Scientist: The site on calglandulin poses a problem of mixed chemistry: a binder has to cover leucines, methionines and phenylalanines while also accommodating the many glutamates around them.

The target sequence is: MAQELSEEQIAEFKEAFLLFDKDGDGAISTKELGTVMRSLGQNPTEAELQEMIAKLDTDGNGTVDFPEFLNLIKRRIKHCDGEEEIRKAFQVFDRDGNGYVSAAELRHIMTKLGEKLTEEEVEEMIKEADVDGDGQVNYEEFLRIMSSK

The starting minibinder, 78 residues long, is: GEEELRRRLVEIYRSMFDRAREMVNELRNNPDLDDDEVAEGAAILFHVVLFFGRLLRRRARRRLSPEEYERFLRRLSR

The two are predicted to dock like this:
């Protein structure tokens, strides 16, 4: 069933959508549609985007709410692997390119995301990904997290 | 107790998400970035947020009772 989405997939689509909802009002600009689609691993052409916008913006207000977005995505979703996007995200954490993410690197990124985690909190988060118990997260562990629910 | 852990995990998630939204707005408003660079940065940021979100969900699932875990999930979706 190509259009059947799990509740987890729907929640992740909503998370991506809401990152572009700058006012927190449940709607995004139609100008942002291509960017949101790319964030979800889709790669629509310009012609496809214009067709989507024409179908979504029936009242001409230049915005899209999540139910409208979700109905469109259910009908058009193309499963891309997303491994390249996942690898790029891992590179954000692994800034020296050694194939591992340390507790210090996780803490640093989380501080940029507005939350100072204690050392204990960071160590506990690493334990959720760190299968071999070495205190770091390698790419295979990172990919496992990103590929599961 | 476990109620305090749930509240902390929700707080971490919400802070992270709100800051990430601000960072997407910063990318949009950066005159030095073209549309492709904005899309790439937003995609990377989304995946960073997704990673942390999944770690928080795993920790909540491991440490909270099923009843508290359901409260955690409901608070994330609102």

How do the two fit together?

Colleague: Every structure here is a prediction and every outcome is computed from those structures, with nothing measured. Binder helix 2 lays Val48, Phe51, Phe52 and Leu55 against a hydrophobic surface that includes target Phe93, Met125, Ile145 and Met146. Binder helix 1 runs from target Glu121 and Glu115 to Leu19 and Phe20. Each candidate is compared with the incumbent, the best design so far.

Scientist: What does p.Asn30Asp do, in a binder loop?

Colleague: It is predicted to be neutral and is not kept. Neither the amide nor the acid makes a lasting contact with the target.

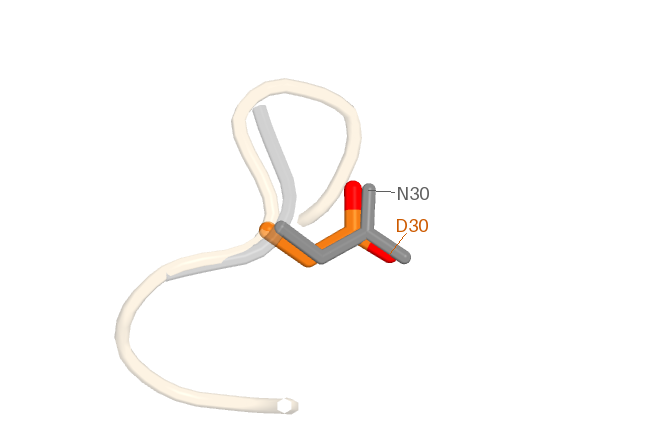
The binder's p.Asn30Asp site has no target residue near enough to draw; close-ups show old side chains in gray, new ones in orange and target residues in blue. Dashes in these pictures mark polar contacts in a single prediction; only those that persist from model to model count as bonds in the text.

Scientist: And p.Arg8Lys and p.Arg21Glu in helix 1, together with p.Leu50Lys in helix 2?

Colleague: That candidate underperforms in silico, so the starting design stays. Binder Lys8 lacks the arginine's salt bridges to target Glu115 and Glu121, and binder Glu21 loses a hydrogen bond to the backbone of target Leu18. Binder Lys50 gains salt bridges to target Glu12 and Asp81. The losses may outweigh the gains, but no single mutation can be blamed.

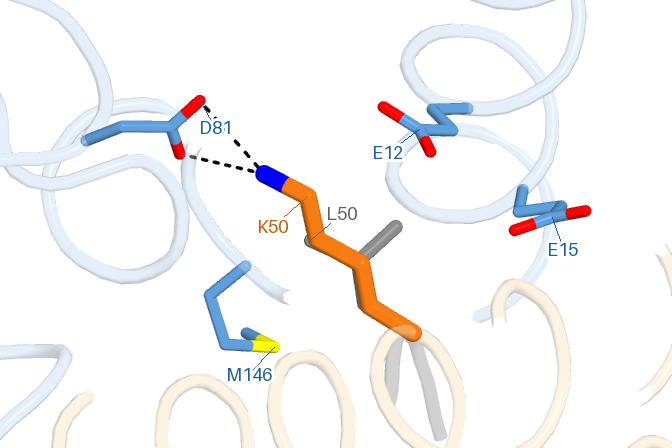
The binder mutation p.Leu50Lys is shown with target Glu12, Glu15, Asp81 and Met146.

Scientist: What about p.Arg8Glu alone?

Colleague: It is predicted to destabilize the complex and is dropped. The salt bridges to target Glu115 and Glu121 vanish, and the new carboxylate sits near Glu121. Attraction probably gives way to repulsion.

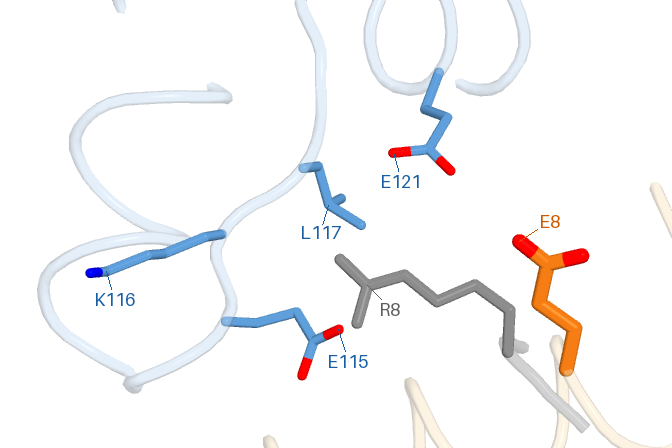
Target Glu115, Lys116, Leu117 and Glu121 appear around p.Arg8Glu.

Scientist: How does p.Arg54Leu fare in helix 2?

Colleague: It ties with the incumbent in silico and is not adopted. Leucine still rests against target Ile145 and Met146, but gives up a salt bridge to Glu12 and hydrogen bonds to the target backbone at Ile145, Met146 and Ser148. The contacts don't explain why that costs so little.

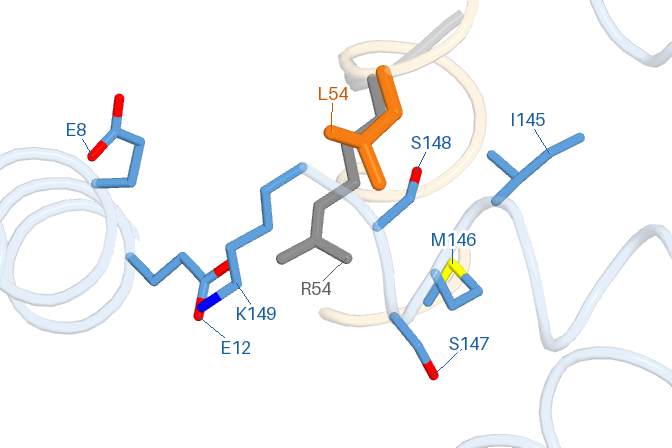
The view of p.Arg54Leu includes target Glu12, Ile145, Met146 and Ser148.

Scientist: And p.Ala43Ile, earlier in that helix?

Colleague: It outperforms the starting design in silico and becomes the incumbent. Alanine only grazes target Ser39, whereas isoleucine reaches Thr35, Arg38 and Glu85. Even these polar residues have nonpolar carbons, so the larger, branched side chain plausibly fills space that a methyl group leaves open.

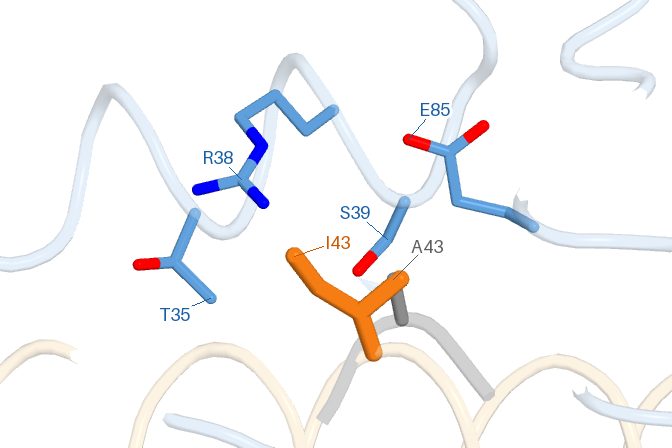
Target Thr35, Arg38, Ser39 and Glu85 are drawn with p.Ala43Ile.

Scientist: What happens one turn along, with p.His47Phe?

Colleague: The mutation is predicted to be deleterious, so histidine stays. Both rings touch target Ser39, Glu85, Ile86 and Met146, leaving the contacts no obvious explanation to offer. Perhaps this partly polar spot suits a smaller ring that can hydrogen bond.

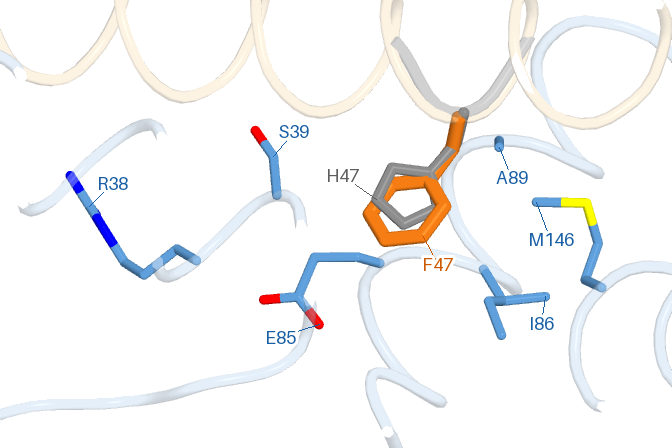
Here p.His47Phe sits among target Ser39, Glu85, Ile86 and Met146.

Scientist: What of p.Phe52Leu, in the middle of helix 2?

Colleague: It is predicted to stabilize the complex and is carried forward. Leucine keeps contact with target Phe93, Leu106 and Met110, but in this model lets go of Ile109, Leu113 and Met125. Binder Ser15 also gains a hydrogen bond to the backbone of target Gly114. A smaller hydrophobic side chain may let the helices settle more comfortably, even though it touches less.

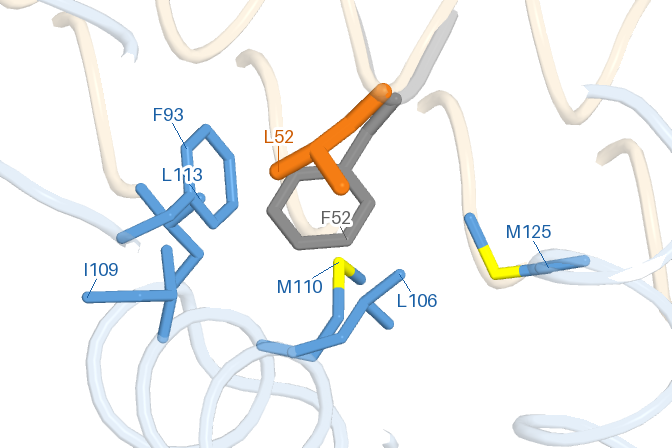
Target Phe93, Leu106, Ile109, Met110, Leu113 and Met125 surround p.Phe52Leu.

Scientist: Suppose p.Leu50Arg comes with p.Leu73Met and p.Ser77Asn, both in helix 3?

Colleague: The combination is predicted to be neutral, and the incumbent stands. Binder Arg50 adds a hydrogen bond to the backbone of target Met146. Binder Met73 reaches target Glu7 and Glu8, while Asn77 forms hydrogen bonds with target Glu7, Ala11 and Lys14. Possibly offsetting this, binder Ser15 loses its bond to target Gly114, and binder His47 parts from target Ser39.

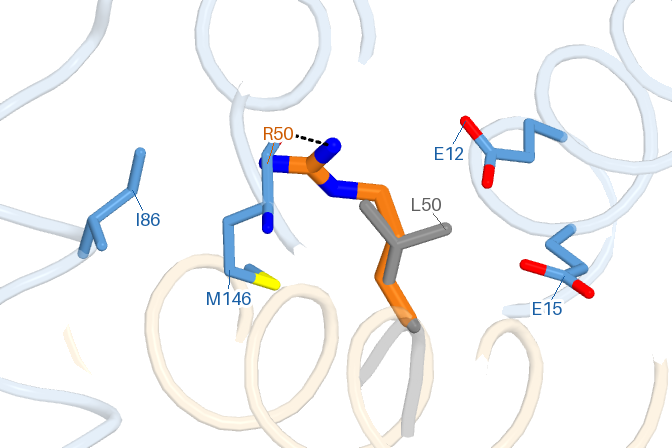
The p.Leu50Arg site is shown with target Glu12, Glu15, Ile86 and Met146.

Scientist: And p.Leu50Arg by itself?

Colleague: It performs about the same in silico and is set aside. Arginine preserves leucine's contacts with target Glu12 and Met146, adding a salt bridge to the first and a hydrogen bond to the backbone of the second. The cost of stripping water from charged groups may cancel the gain.

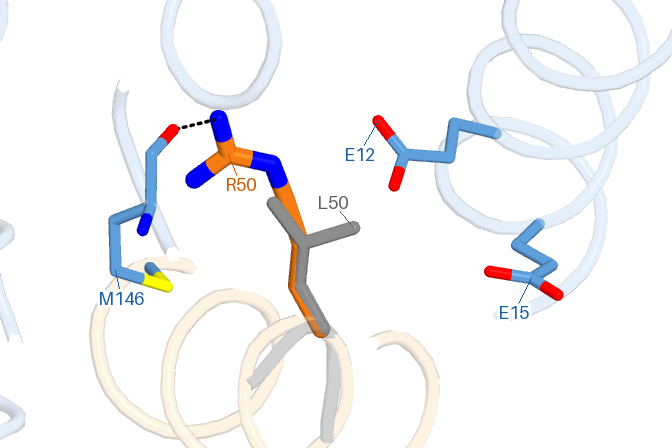
Target Glu12, Glu15 and Met146 lie beside p.Leu50Arg.

Scientist: What about p.Leu73Met by itself?

Colleague: That is also predicted to be neutral and is not retained. Methionine touches target Glu8 where leucine has no persistent partner, apparently too small a change to matter.

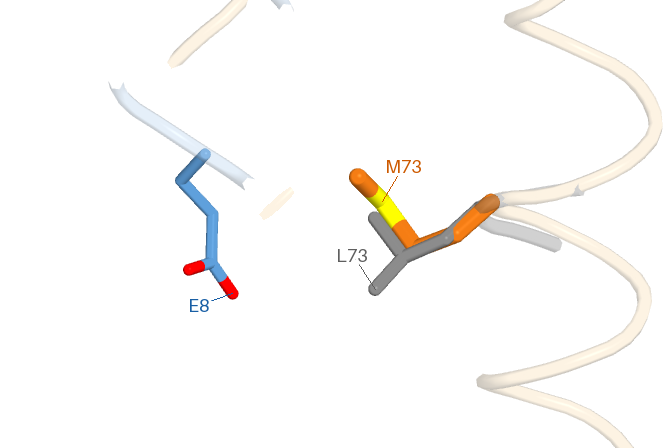
The mutation p.Leu73Met is drawn with target Glu8.

Scientist: Back in helix 1, what does p.Met16Arg do?

Colleague: It draws level in silico, so methionine remains. Arginine stays against target Leu113 and trades contact with Met110 for a salt bridge to Glu15. Meanwhile binder Tyr13 loses its hydrogen bond to that glutamate, and binder Ser15 and Arg21 lose theirs to the target backbone. It looks like an even exchange.

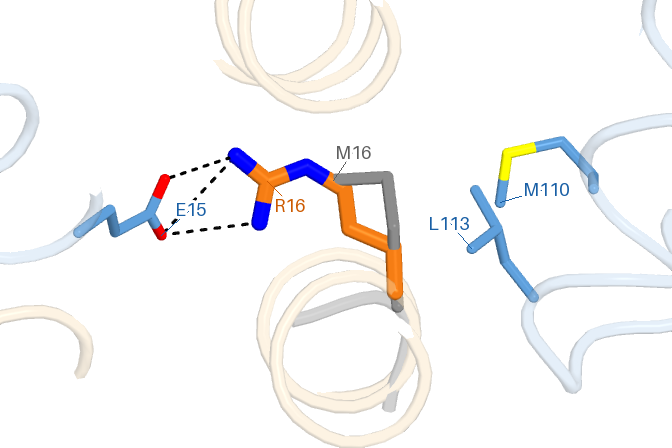
Target Glu15, Met110 and Leu113 frame p.Met16Arg.

Scientist: And p.Ile12Arg, a turn earlier?

Colleague: This candidate underperforms in silico and is discarded. Binder Arg12 still touches target Glu115 and Leu117, and forms salt bridges with Glu115 and Glu121. However, binder Arg8 loses its own bridge to Glu115, and binder Ser15 its bond to target Gly114. The arginines may be competing for the same acids, so a new salt bridge need not be a net gain.

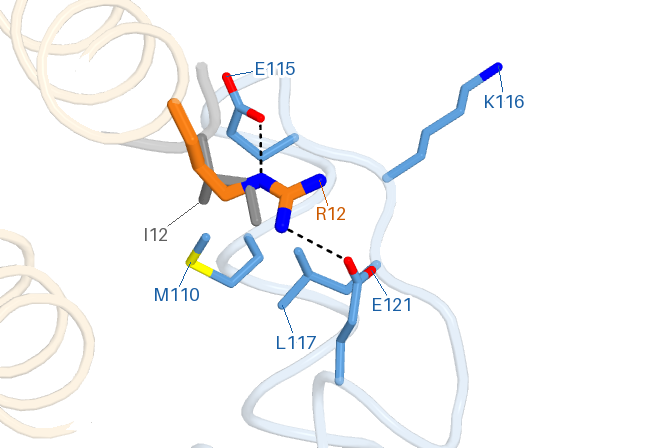
The view of p.Ile12Arg includes target Glu115, Leu117 and Glu121.

Scientist: How about p.Glu4Ala, near the start of helix 1?

Colleague: The prediction is neutral, leaving the incumbent in place. Neither side chain engages the target consistently. Binder Arg21 loses its hydrogen bond to the backbone of target Leu18, with no evident penalty.

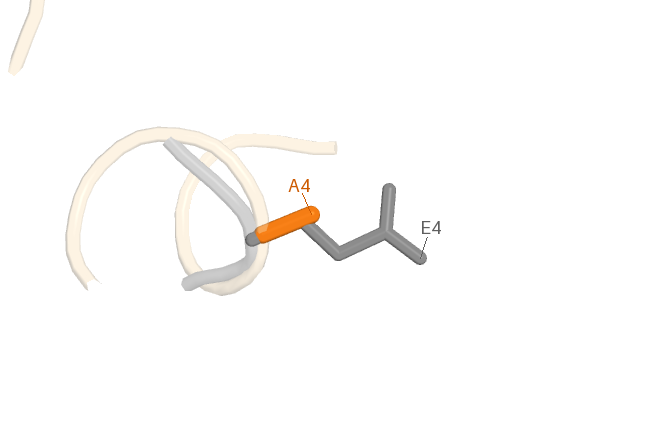
The p.Glu4Ala site is shown with no target residue within drawing range.

Scientist: What comes of combining p.Ser15Thr, p.Arg59Ile and p.Leu73Met, one in each helix?

Colleague: Together they are predicted to be beneficial, and all three enter the incumbent. Binder Thr15 keeps the hydrogen bond to target Glu115 and leans against Gly114 instead of bonding to it. Binder Ile59 gives up a salt bridge to target Glu124, but stays against Glu124 and Glu128 and reaches Met125. Binder Arg58 and Arg62 gain bridges to target Glu128 and Glu124, respectively, and binder Met73 meets target Glu7 and Glu8.

Isoleucine may add hydrophobic contact while its neighbors take over the charge pairing. Since p.Leu73Met alone is neutral, at least one of the other mutations probably matters, but neither is isolated.

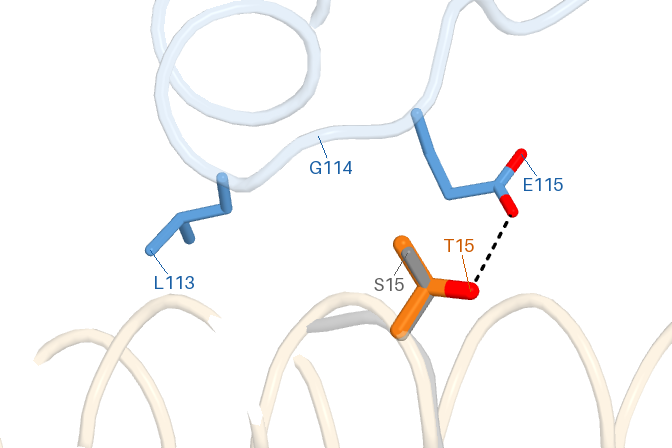
Target Leu113, Gly114 and Glu115 are drawn around p.Ser15Thr.

Scientist: How does p.Met16Arg behave on this background?

Colleague: Again it is predicted to be neutral and is left out. The salt bridge to target Glu15 comes with the same loss of contact with target Met110 and of binder Tyr13's hydrogen bond. Binder Arg58 also swaps its bridge to target Glu128 for a hydrogen bond to Ser148.

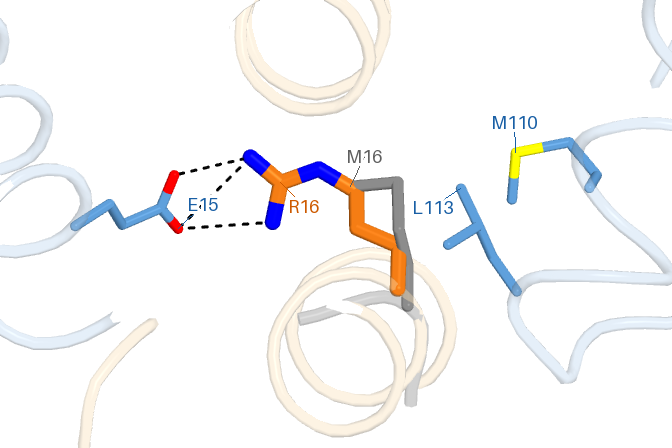
Here p.Met16Arg appears with target Glu15, Met110 and Leu113.

Scientist: And p.Leu50Arg on this background?

Colleague: It matches the incumbent in silico without replacing it. Arginine again pairs with target Glu12 and bonds to the backbone of Met146, while binder His47 loses touch with target Ser39. The position seems to tolerate arginine without rewarding it.

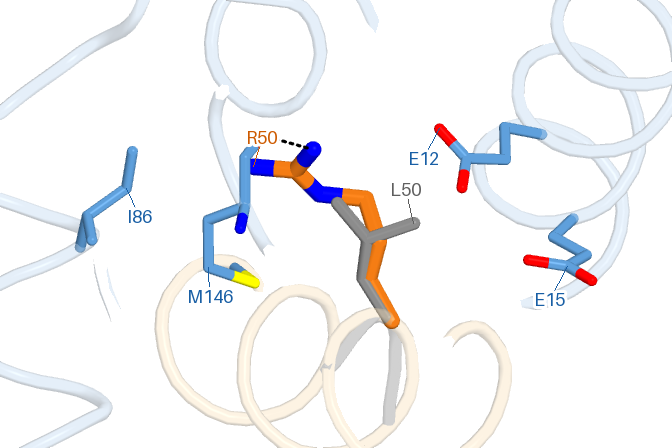
Target Glu12, Glu15, Ile86 and Met146 neighbor p.Leu50Arg.

Scientist: What about p.His47Gln and p.Val49Leu in helix 2, with p.Ser77Asn?

Colleague: The set is predicted to be neutral and is not carried forward. Binder Gln47 hydrogen bonds to the backbone of target Ser39 and stays against Glu85 and Met146, consistent with a polar residue suiting that spot. Binder Leu49 newly reaches target Leu19 and Leu113, and binder Asn77 meets target Ala11 and Lys14. But binder Phe17 loses target Leu18 and Leu19, so one hydrophobic contact may simply displace another.

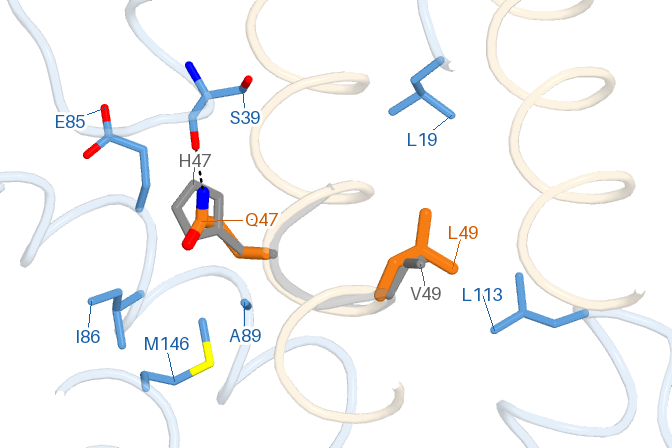
Both p.His47Gln and p.Val49Leu are shown with target Leu19, Ser39, Glu85, Leu113 and Met146.

Scientist: What does p.Phe46Gln do, also in helix 2?

Colleague: It makes no clear difference in silico, and phenylalanine stays. Glutamine still lies against target Ala16, Leu19 and Ser39. It loses target Glu15, which binder Val49 picks up. An aromatic ring therefore seems dispensable here.

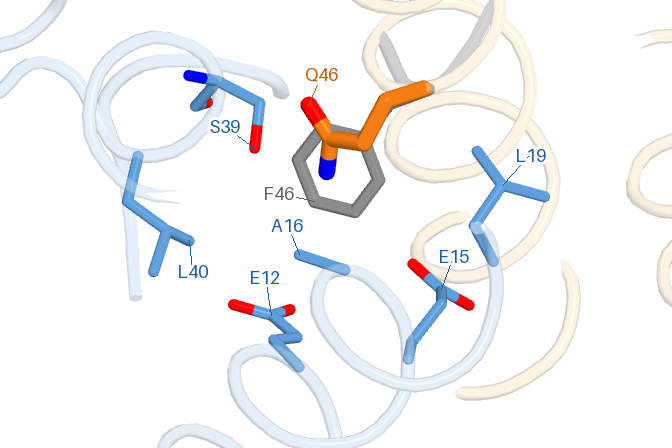
The view of p.Phe46Gln includes target Glu15, Ala16, Leu19 and Ser39.

Scientist: Which design comes out best overall?

Colleague: The one carrying p.Ser15Thr, p.Ala43Ile, p.Phe52Leu, p.Arg59Ile and p.Leu73Met. It outperforms the start in silico by a wide margin, and its interface is predicted with confidence.

Its sequence is: GEEELRRRLVEIYRTMFDRAREMVNELRNNPDLDDDEVAEGAIILFHVVLFLGRLLRRIARRRLSPEEYERFMRRLSR

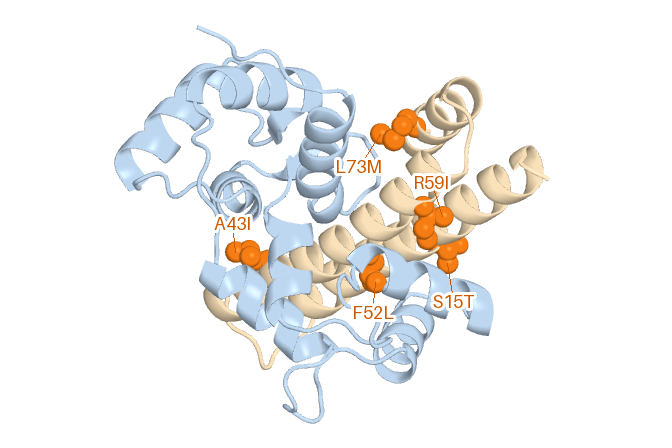
The whole complex is shown with the target in pale blue, the binder in pale orange and the side chains that differ from the start as orange spheres.

Scientist: So what does this target want from a binder?

Colleague: The predictions favor a hydrophobic face on helix 2 with side chains sized to fit. The clearest evidence is for isoleucine over alanine at binder position 43, against target Thr35, Arg38 and Glu85, and leucine over phenylalanine at position 52, against target Phe93, Leu106 and Met110. Binder Val48, Phe51 and Leu55 complete that face, though no candidate varies them. Binder Thr15, Ile59 and Met73 are favored as a group.

Around this core, the predictions favor keeping binder Arg8 beside target Glu115 and Glu121, and a polar residue such as histidine at binder position 47. They disfavor glutamate at 8, an extra arginine at 12 and phenylalanine at 47. Binder positions 16, 46, 50 and 54 allow some latitude, but adding a salt bridge at 16 or 50 brings no predicted gain.